User: The target is BRISC and BRCA1-A complex member 2.

Target sequence: MFSALGGSSALHIPAFPSGGCLIDYVPQVCQLLTNKVQYVIQGYHKRREYIAAFLSHFGTGVVEYDAEGFTKLTLLLMWKDFCFLVHIDLPLYFPRDQPTLTFQSVYHFTNSGQLYSQAQKNYPYSPRWDGNEMAKRAKAYFKTFVPQFQEAAFANGKL

Starting minibinder sequence: QIIRRRWRLATTDKDGRTHVYVFEFEIDPNAPRSERRLRPSGEENSALGPRARYLLERFEARAQKILDAIADGDDELLDQ

Predicted complex (target, then binder):
Amino acid sequence: MFSALGGSSALHIPAFPSGGCLIDYVPQVCQLLTNKVQYVIQGYHKRREYIAAFLSHFGTGVVEYDAEGFTKLTLLLMWKDFCFLVHIDLPLYFPRDQPTLTFQSVYHFTNSGQLYSQAQKNYPYSPRWDGNEMAKRAKAYFKTFVPQFQEAAFANGKL
Amino acid sequence: QIIRRRWRLATTDKDGRTHVYVFEFEIDPNAPRSERRLRPSGEENSALGPRARYLLERFEARAQKILDAIADGDDELLDQ
């Protein structure tokens, strides 16, 4: 619950005002908490909508998703004979905040022994899109970006 | 005309250690669609926890669908 609300820094409880009374202050704090909980619940529903749309559009291409908080999903796809993973991290304040797309190779390693990957936050995105539009836009972006990711993976990774 | 692929998948166990699995396969495009399942190179790691084993099985199932698409002459699998 506390982390779902964004931690202590996200929940700024106003100080009890000088000269005030508890009968006014307590309801103000209760309303603040109620609004924050409602906002988190709305984000949960939007994340769920997003993942449901991705399941509809990508089918078995969604190999895993967070079924509890809907905070993450993973895709395994192929484009132009290149197989790749996409890890999508849905932030607490989704859809206001844009998801992070992390592309990961199933071929290439870095010198550290990790599979080559790139995180992307600069793809076409609108918080006003519904889940289906977000899935369509993501598919279009994969077609555009994956060739560039493949080139980078071959240039910077090891087989 | 035989298509050969070698894929690498990484999982993290409950201790935070990364395990890399290597899958090797051959595809004869003129052969029937029945393909062998992708398997990790070497011995199966029996120390995997239930979550890691479940994840690996889901990866294998999707990889099999990609293998079938390659055998059918497709170079794309973005849905289904």

Expert: Every structure and effect on binding here is a computed estimate, presumably reasonable but not measured.

User: Suppose the first trial swaps in Ala10Phe+Phe59Leu on the binder. Would that be a predicted upgrade?

Expert: No, more of a predicted wash. On the binder's first strand, Ala10 touches target Leu115, and phenylalanine also reaches target Phe109. On the binder's helix, Leu59 rests against target Val63 just as Phe59 does. The mutations could each be neutral or could offset one another. The starting design remains the baseline.

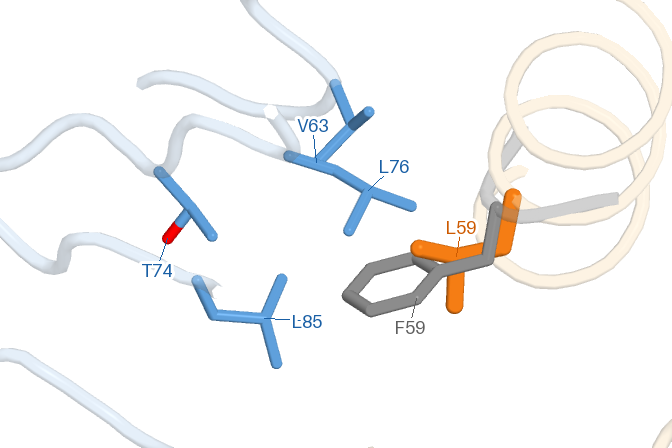
Phe59Leu near target Val63, Thr74, Leu76 and Leu85, with the old side chain gray, the new one orange and target residues blue. These views use one predicted model apiece and draw its polar contacts as dashes; a bond that most other predictions lack is treated as absent in the text.

User: Does Arg62Lys, on the helix, strengthen the binder's modelled hold?

Expert: No, predicted binding gets much weaker. Binder Arg62 lies against target Thr60, Gly61, Val63 and Leu76, hydrogen bonding to Thr60 and the Leu76 backbone. Lysine keeps the charge but loses those bonds and the Val63 contact. The binder's tail gains a contact with target Phe142 while losing its links to Lys139 and Thr60. Arginine's broad, hydrogen-donating tip seems to matter beyond its charge.

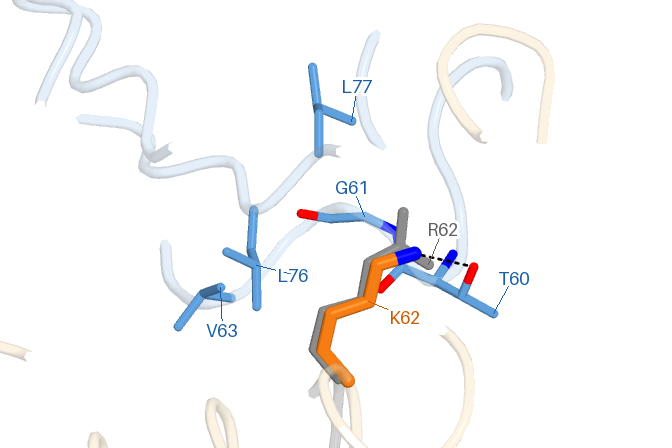
Arg62Lys beside target Thr60, Gly61, Val63, Leu76 and Leu77.

User: What verdict would you give Leu77Phe, in the binder's tail loop?

Expert: Unfavourable; predicted binding goes down. Both residues touch target Met78 and pair with it backbone to backbone, so the ring finds no new partner. Binder Gln80 loses its backbone hydrogen bond to target Thr60, which may mean that the extra bulk disturbs the tail.

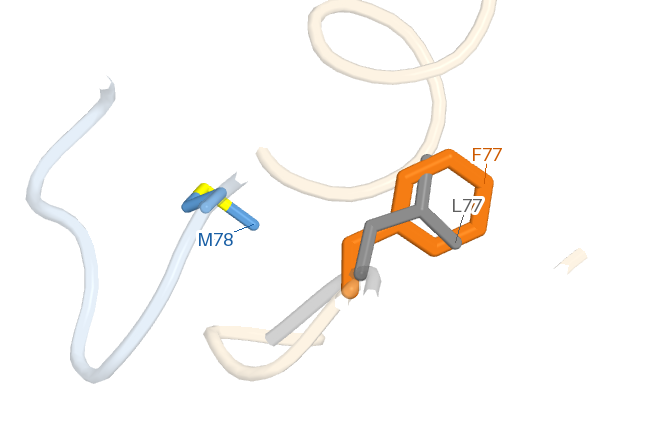
Leu77Phe next to target Met78.

User: Is the Arg62Asn variant expected to bind less or more avidly than the baseline?

Expert: Far less avidly, by prediction. The binder cannot be placed reliably, so there are no new contacts to read. Asparagine can donate hydrogen bonds, but it is probably too short to reproduce arginine's links to target Thr60 and Leu76.

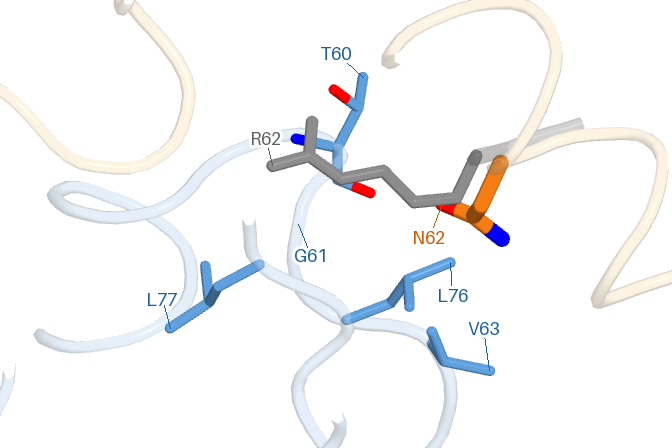
Arg62Asn with target Thr60, Gly61, Val63, Leu76 and Leu77.

User: Evaluate Leu9Phe, on the first strand, against the baseline.

Expert: It probably outperforms the baseline. Binder Leu9 touches only target Val106, whereas phenylalanine also reaches Leu76 and Leu85. The larger ring appears to cover this hydrophobic patch of the target's strands more fully. Leu9Phe joins the baseline.

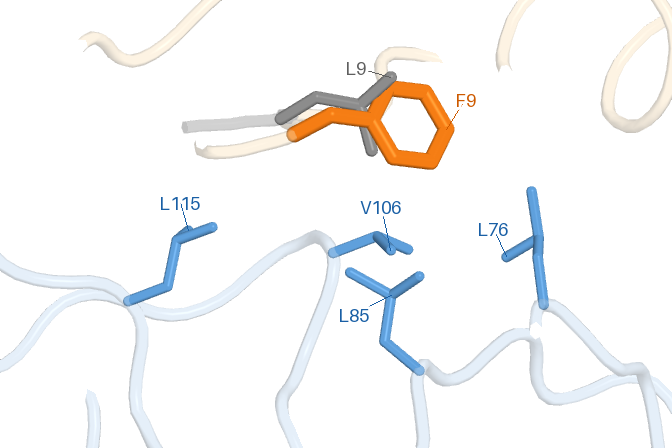
Leu9Phe among target Leu76, Leu85, Val106 and Leu115.

User: Would swapping in Trp7Met, on the same strand, be a predicted upgrade?

Expert: No, the predictions make it a wash. Binder Trp7 sits against target Cys83, Val106 and Tyr107 and hydrogen bonds to Tyr107. Methionine keeps only Cys83 and Val106, which suggests that nonpolar cover of those residues is enough. The baseline keeps Trp7.

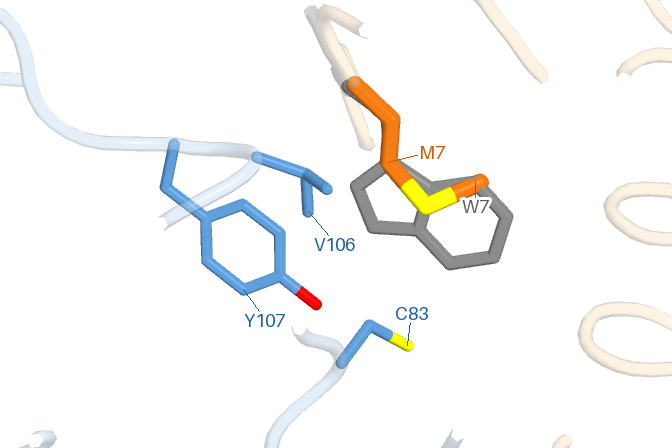
Trp7Met beside target Cys83, Val106 and Tyr107.

User: Does Gln80Ile, at the binder's C-terminus, strengthen its modelled grip?

Expert: No, computed binding weakens. Isoleucine trades Gln80's backbone hydrogen bond with target Thr60 for contact with target Leu77. Further up the tail, binder Asp75 loses its backbone pairing with target Asp81, binder Glu76 leaves target Trp79, and binder Leu78 leaves target Leu77. The new hydrophobic contact may pull the tail out of position.

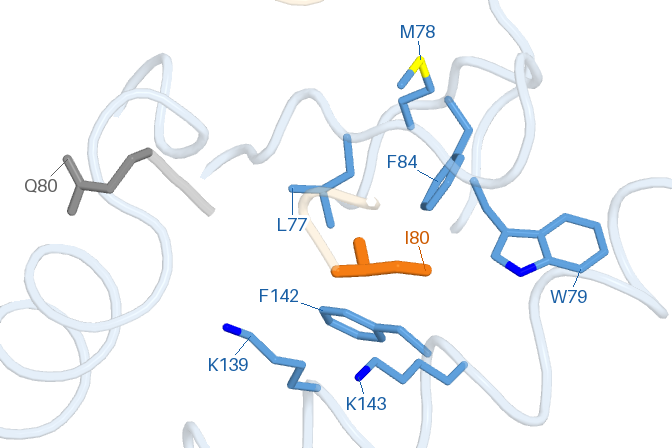
Gln80Ile near target Leu77, Met78, Trp79 and Lys143, with the old binder laid onto the new pose.

User: What is your verdict on Arg62Met?

Expert: Strongly unfavourable; predicted binding falls steeply, and no dependable binding arrangement emerges. Methionine is long and flexible, but it has neither arginine's charge nor its donors for target Thr60 and the Leu76 backbone. Length alone appears insufficient.

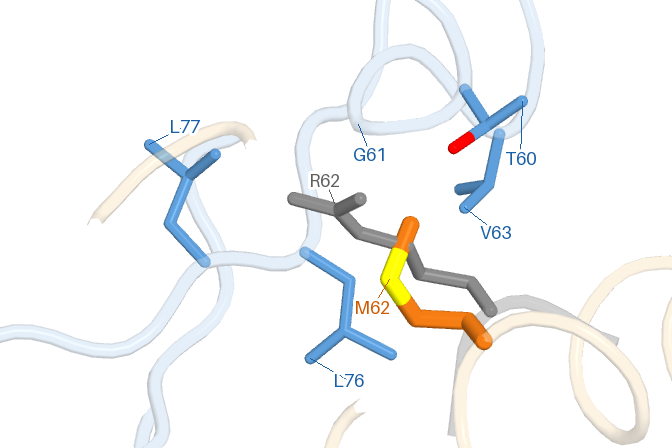
Arg62Met near target Thr60, Gly61, Val63 and Leu76, with the variant laid onto the earlier design's pose.

User: Should Arg62Met+Leu78Ala bind less or more avidly than the baseline in the predictions?

Expert: Much less avidly, as modelled, and again the placement is uncertain. Besides removing Arg62's bonds, this trims the tail leucine that nestles against target Leu77, Trp79 and Lys143. Arg62Met alone already brings a large predicted loss, so the effect of Leu78Ala cannot be separated out.

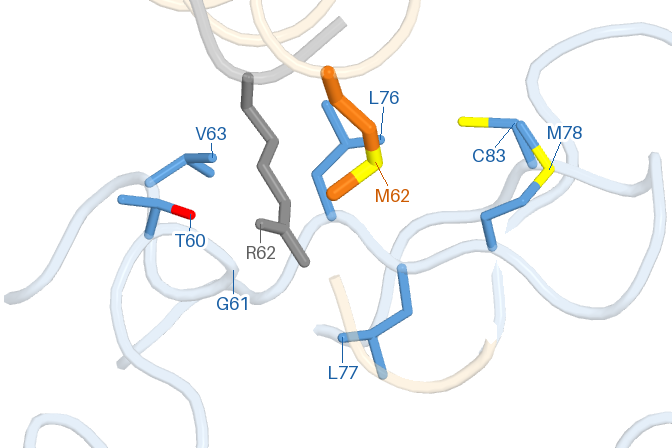
Arg62Met with target Thr60, Gly61, Val63, Leu76 and Met78.

User: Evaluate Asp79Leu, in the tail, against the baseline.

Expert: It probably underperforms the baseline by a wide margin. Binder Asp79 only grazes target His57, Phe58 and Lys139, while leucine settles against target Leu77. Farther away, binder Phe9 loses target Leu76 and Val106, and binder Phe59 shifts from Val63 to Leu76. Aspartate's slight contacts do not explain so large an effect, though its charge may help orient the tail near the target's lysines.

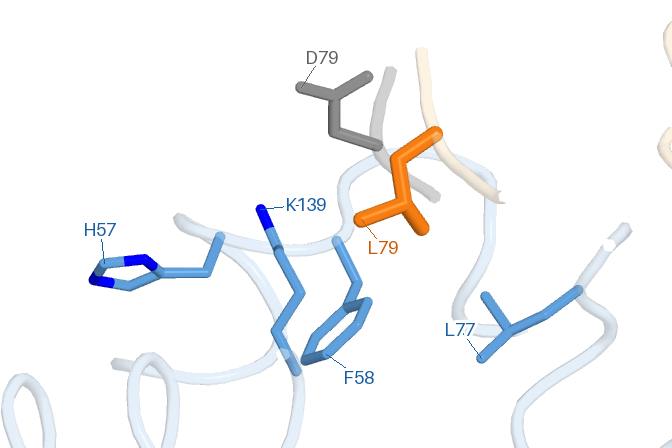
Asp79Leu among target His57, Phe58, Leu77 and Lys139.

User: Suppose the helix takes Leu55His. Is that a modelled upgrade?

Expert: No, closer to a modelled wash. Binder Leu55 leans on target Glu64, and histidine keeps that contact while adding a hydrogen bond. Binder Phe59 also picks up target Leu76. The new bond may only repay the cost of displacing water from the polar groups. Leu55 stays.

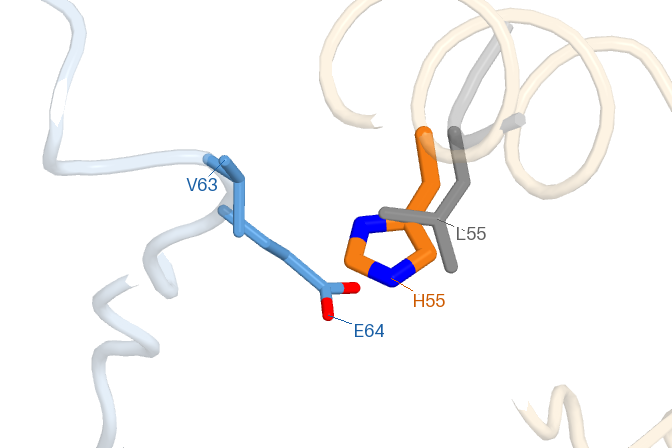
Leu55His beside target Val63 and Glu64.

User: Does Phe59Glu+Lys65Asp, both on the helix, strengthen predicted binding?

Expert: No, it is predicted to become far weaker, with no trustworthy placement. In the baseline, binder Phe59 covers target Val63 and binder Lys65 just brushes target Thr60. A carboxylate at 59 would plausibly suit neither nonpolar Val63 nor the neighbouring acidic Glu64, but either mutation could contribute.

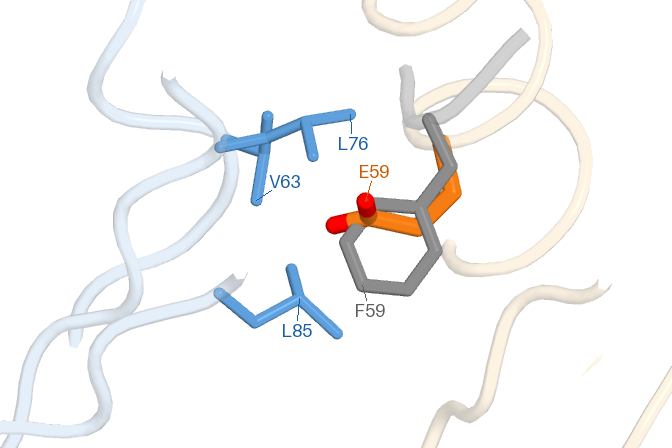
Phe59Glu near target Val63, Leu76 and Leu85, with the variant laid onto the earlier design's pose.

User: How would you judge Asp75Glu, in the tail?

Expert: Unfavourable; computed binding drops. Both residues lie against target Lys80 and Asp81 and form backbone hydrogen bonds with them. The charge is unchanged too, and the contacts do not explain why the longer side chain fares worse.

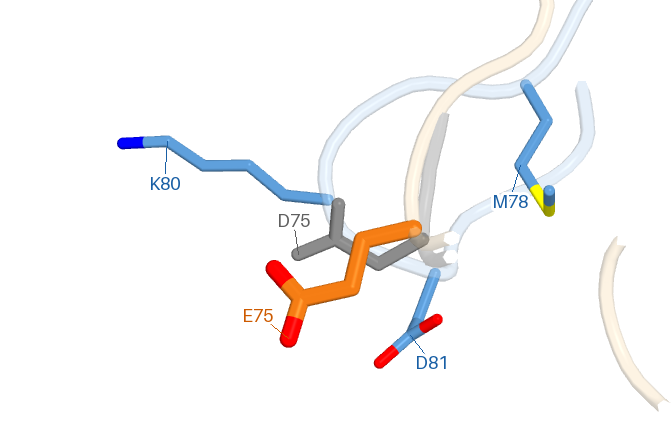
Asp75Glu with target Met78, Lys80 and Asp81.

User: Is Phe59Tyr expected to bind less or more avidly than the baseline?

Expert: More avidly, according to the prediction. Tyrosine keeps the ring against target Val63 and also reaches target Glu64, making a hydrogen bond. Binder Thr11 gains a bond to Glu64 as well. A ring with a hydroxyl seems to suit this border between nonpolar and acidic surface. Phe59Tyr joins Leu9Phe in the baseline.

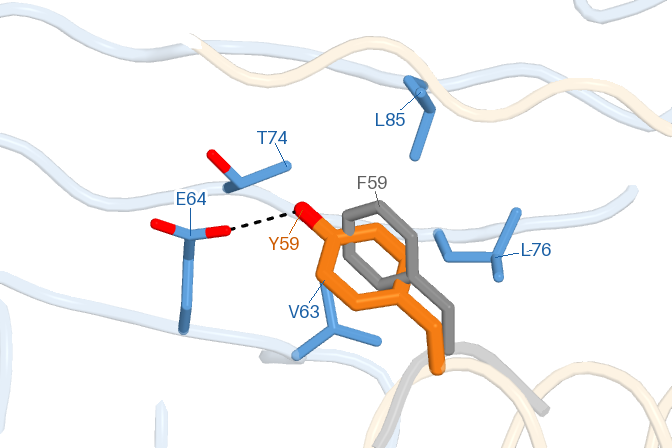
Phe59Tyr among target Val63, Glu64, Thr74, Leu76 and Leu85.

User: Evaluate Ala10Leu, on the first strand.

Expert: It probably underperforms the baseline. Binder Ala10 now makes a backbone hydrogen bond to target His87, and leucine loses it while touching target Leu115. That exchange may be the cost. Size alone is a doubtful explanation, since phenylalanine here, alongside Phe59Leu, brings no net predicted loss in the starting design.

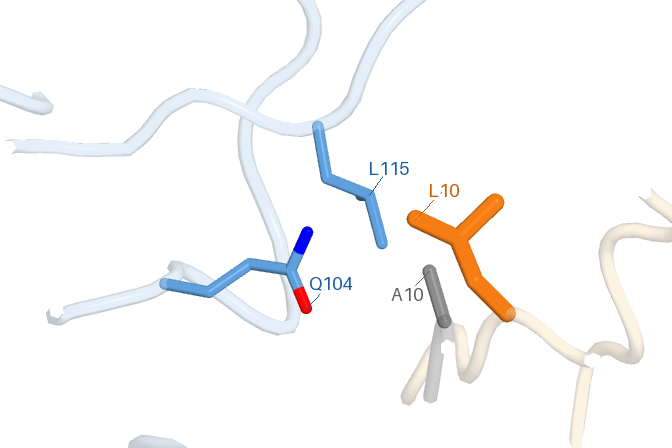
Ala10Leu near target Gln104 and Leu115.

User: Would putting Leu77Met into the tail be a predicted upgrade?

Expert: No, it is predicted to be a wash. Methionine preserves the backbone pairing with target Met78 and adds side-chain contact there. Binder Glu76 gains a salt bridge to target Lys80, and binder Leu78 reaches target Lys139, without net benefit. A flexible chain seems easier to accommodate here than phenylalanine's ring. The baseline keeps Leu77.

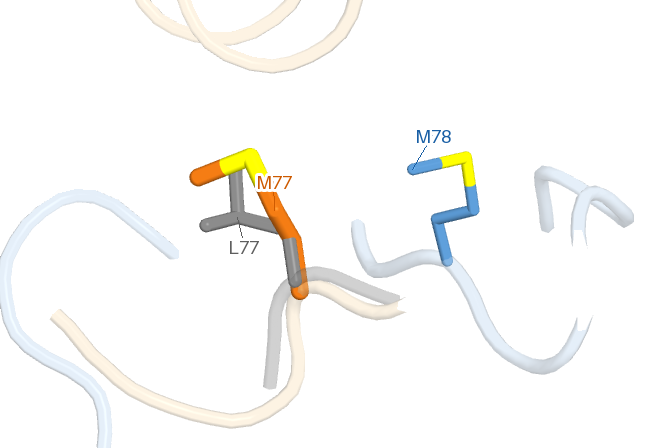
Leu77Met next to target Met78.

User: Does Phe9Leu+Arg62Ile strengthen the modelled hold?

Expert: No, predicted binding gets much weaker, and the binder shifts on the target. Binder Leu9 only skims target Leu85, Val106 and Leu115, giving up phenylalanine's closer fit. Binder Ile62 touches target Thr60, Val63 and Leu76 but loses arginine's hydrogen bonds. The binder gains target Phe142 but loses links to Glu64 and Glu68. Earlier trials suggest that both mutations cost something, though their shares are unknown.

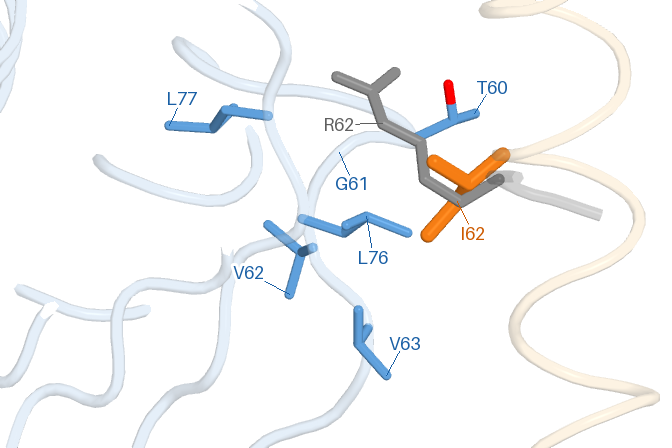
Arg62Ile beside target Thr60, Gly61, Val63 and Leu76.

User: What verdict would you give Arg8Ala+Glu76Asp?

Expert: Favourable; predicted binding goes up. On the first strand, Ala8 retains Arg8's backbone pairing with target Val106 and its contacts with Phe109 and Leu115. In the tail, Asp76 stays against target Trp79 and adds a hydrogen bond to the Lys80 backbone.

Elsewhere, binder Arg5 gains a salt bridge to target Asp81, and second-strand Thr18 and Val20 reach target Gln114 and Phe109, respectively. Binder Phe9 loses target Leu85, and binder Thr11 and Lys14 lose their links to target Glu64 and Glu68. The small alanine may let the second strand approach, but neither mutation can be credited alone. Both enter the baseline.

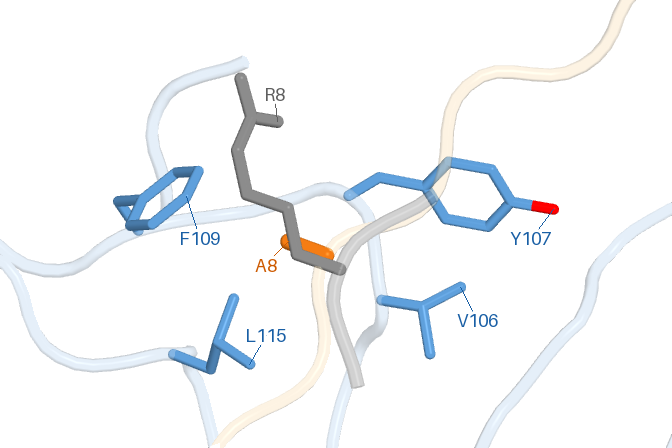
Arg8Ala with target Val106, Tyr107, Phe109 and Leu115.

User: Which design comes out best overall?

Expert: The one carrying Arg8Ala+Leu9Phe+Phe59Tyr+Glu76Asp. It has a confidently modelled interface and is predicted to bind far better than the start.

Final sequence: QIIRRRWAFATTDKDGRTHVYVFEFEIDPNAPRSERRLRPSGEENSALGPRARYLLERYEARAQKILDAIADGDDDLLDQ

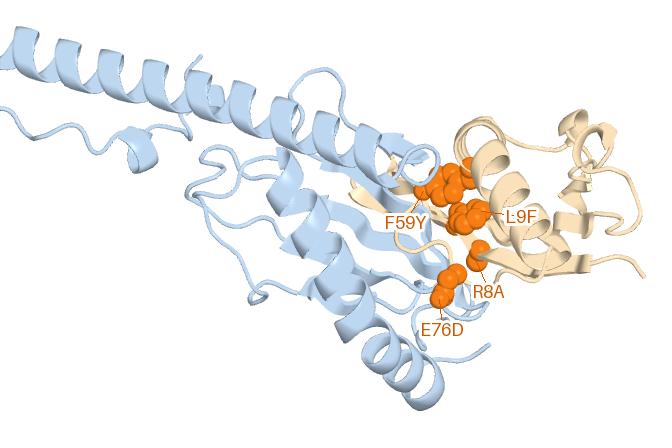
The whole final complex, with the target pale blue, the binder pale orange and side chains that differ from the start as orange spheres.

User: What does this target want from a binder?

Expert: On the helix, the predictions most clearly favor arginine at binder position 62, bonding to target Thr60 and the Leu76 backbone. Every variant replacing it fares far worse, even with lysine. They also favor tyrosine at 59 over target Val63, although in the final model binder Tyr54 makes the bond to Glu64 instead. Binder Ile66 and Ile70, which no trial varies, give nonpolar cover to target Met78.

On the first strand, they favor phenylalanine at 9 against target Leu76 and Val106, a sizeable hydrophobic residue at 7, and alanine over leucine at 10. Position 8 pairs with target Val106 through its backbone, which alanine can supply.

In the tail, they favor backbone pairing with target Met78, Lys80 and Asp81, with aspartate at binder positions 75 and 79, leucine or methionine at 77, and aspartate at 76 when paired with Ala8. Binder Leu78 provides nonpolar contact around target Trp79. They argue against a ring at 77, leucine at 79, isoleucine at 80, and acids at 59 and 65 together. Added contacts alone often bring no predicted gain, particularly when existing hydrogen bonds are lost.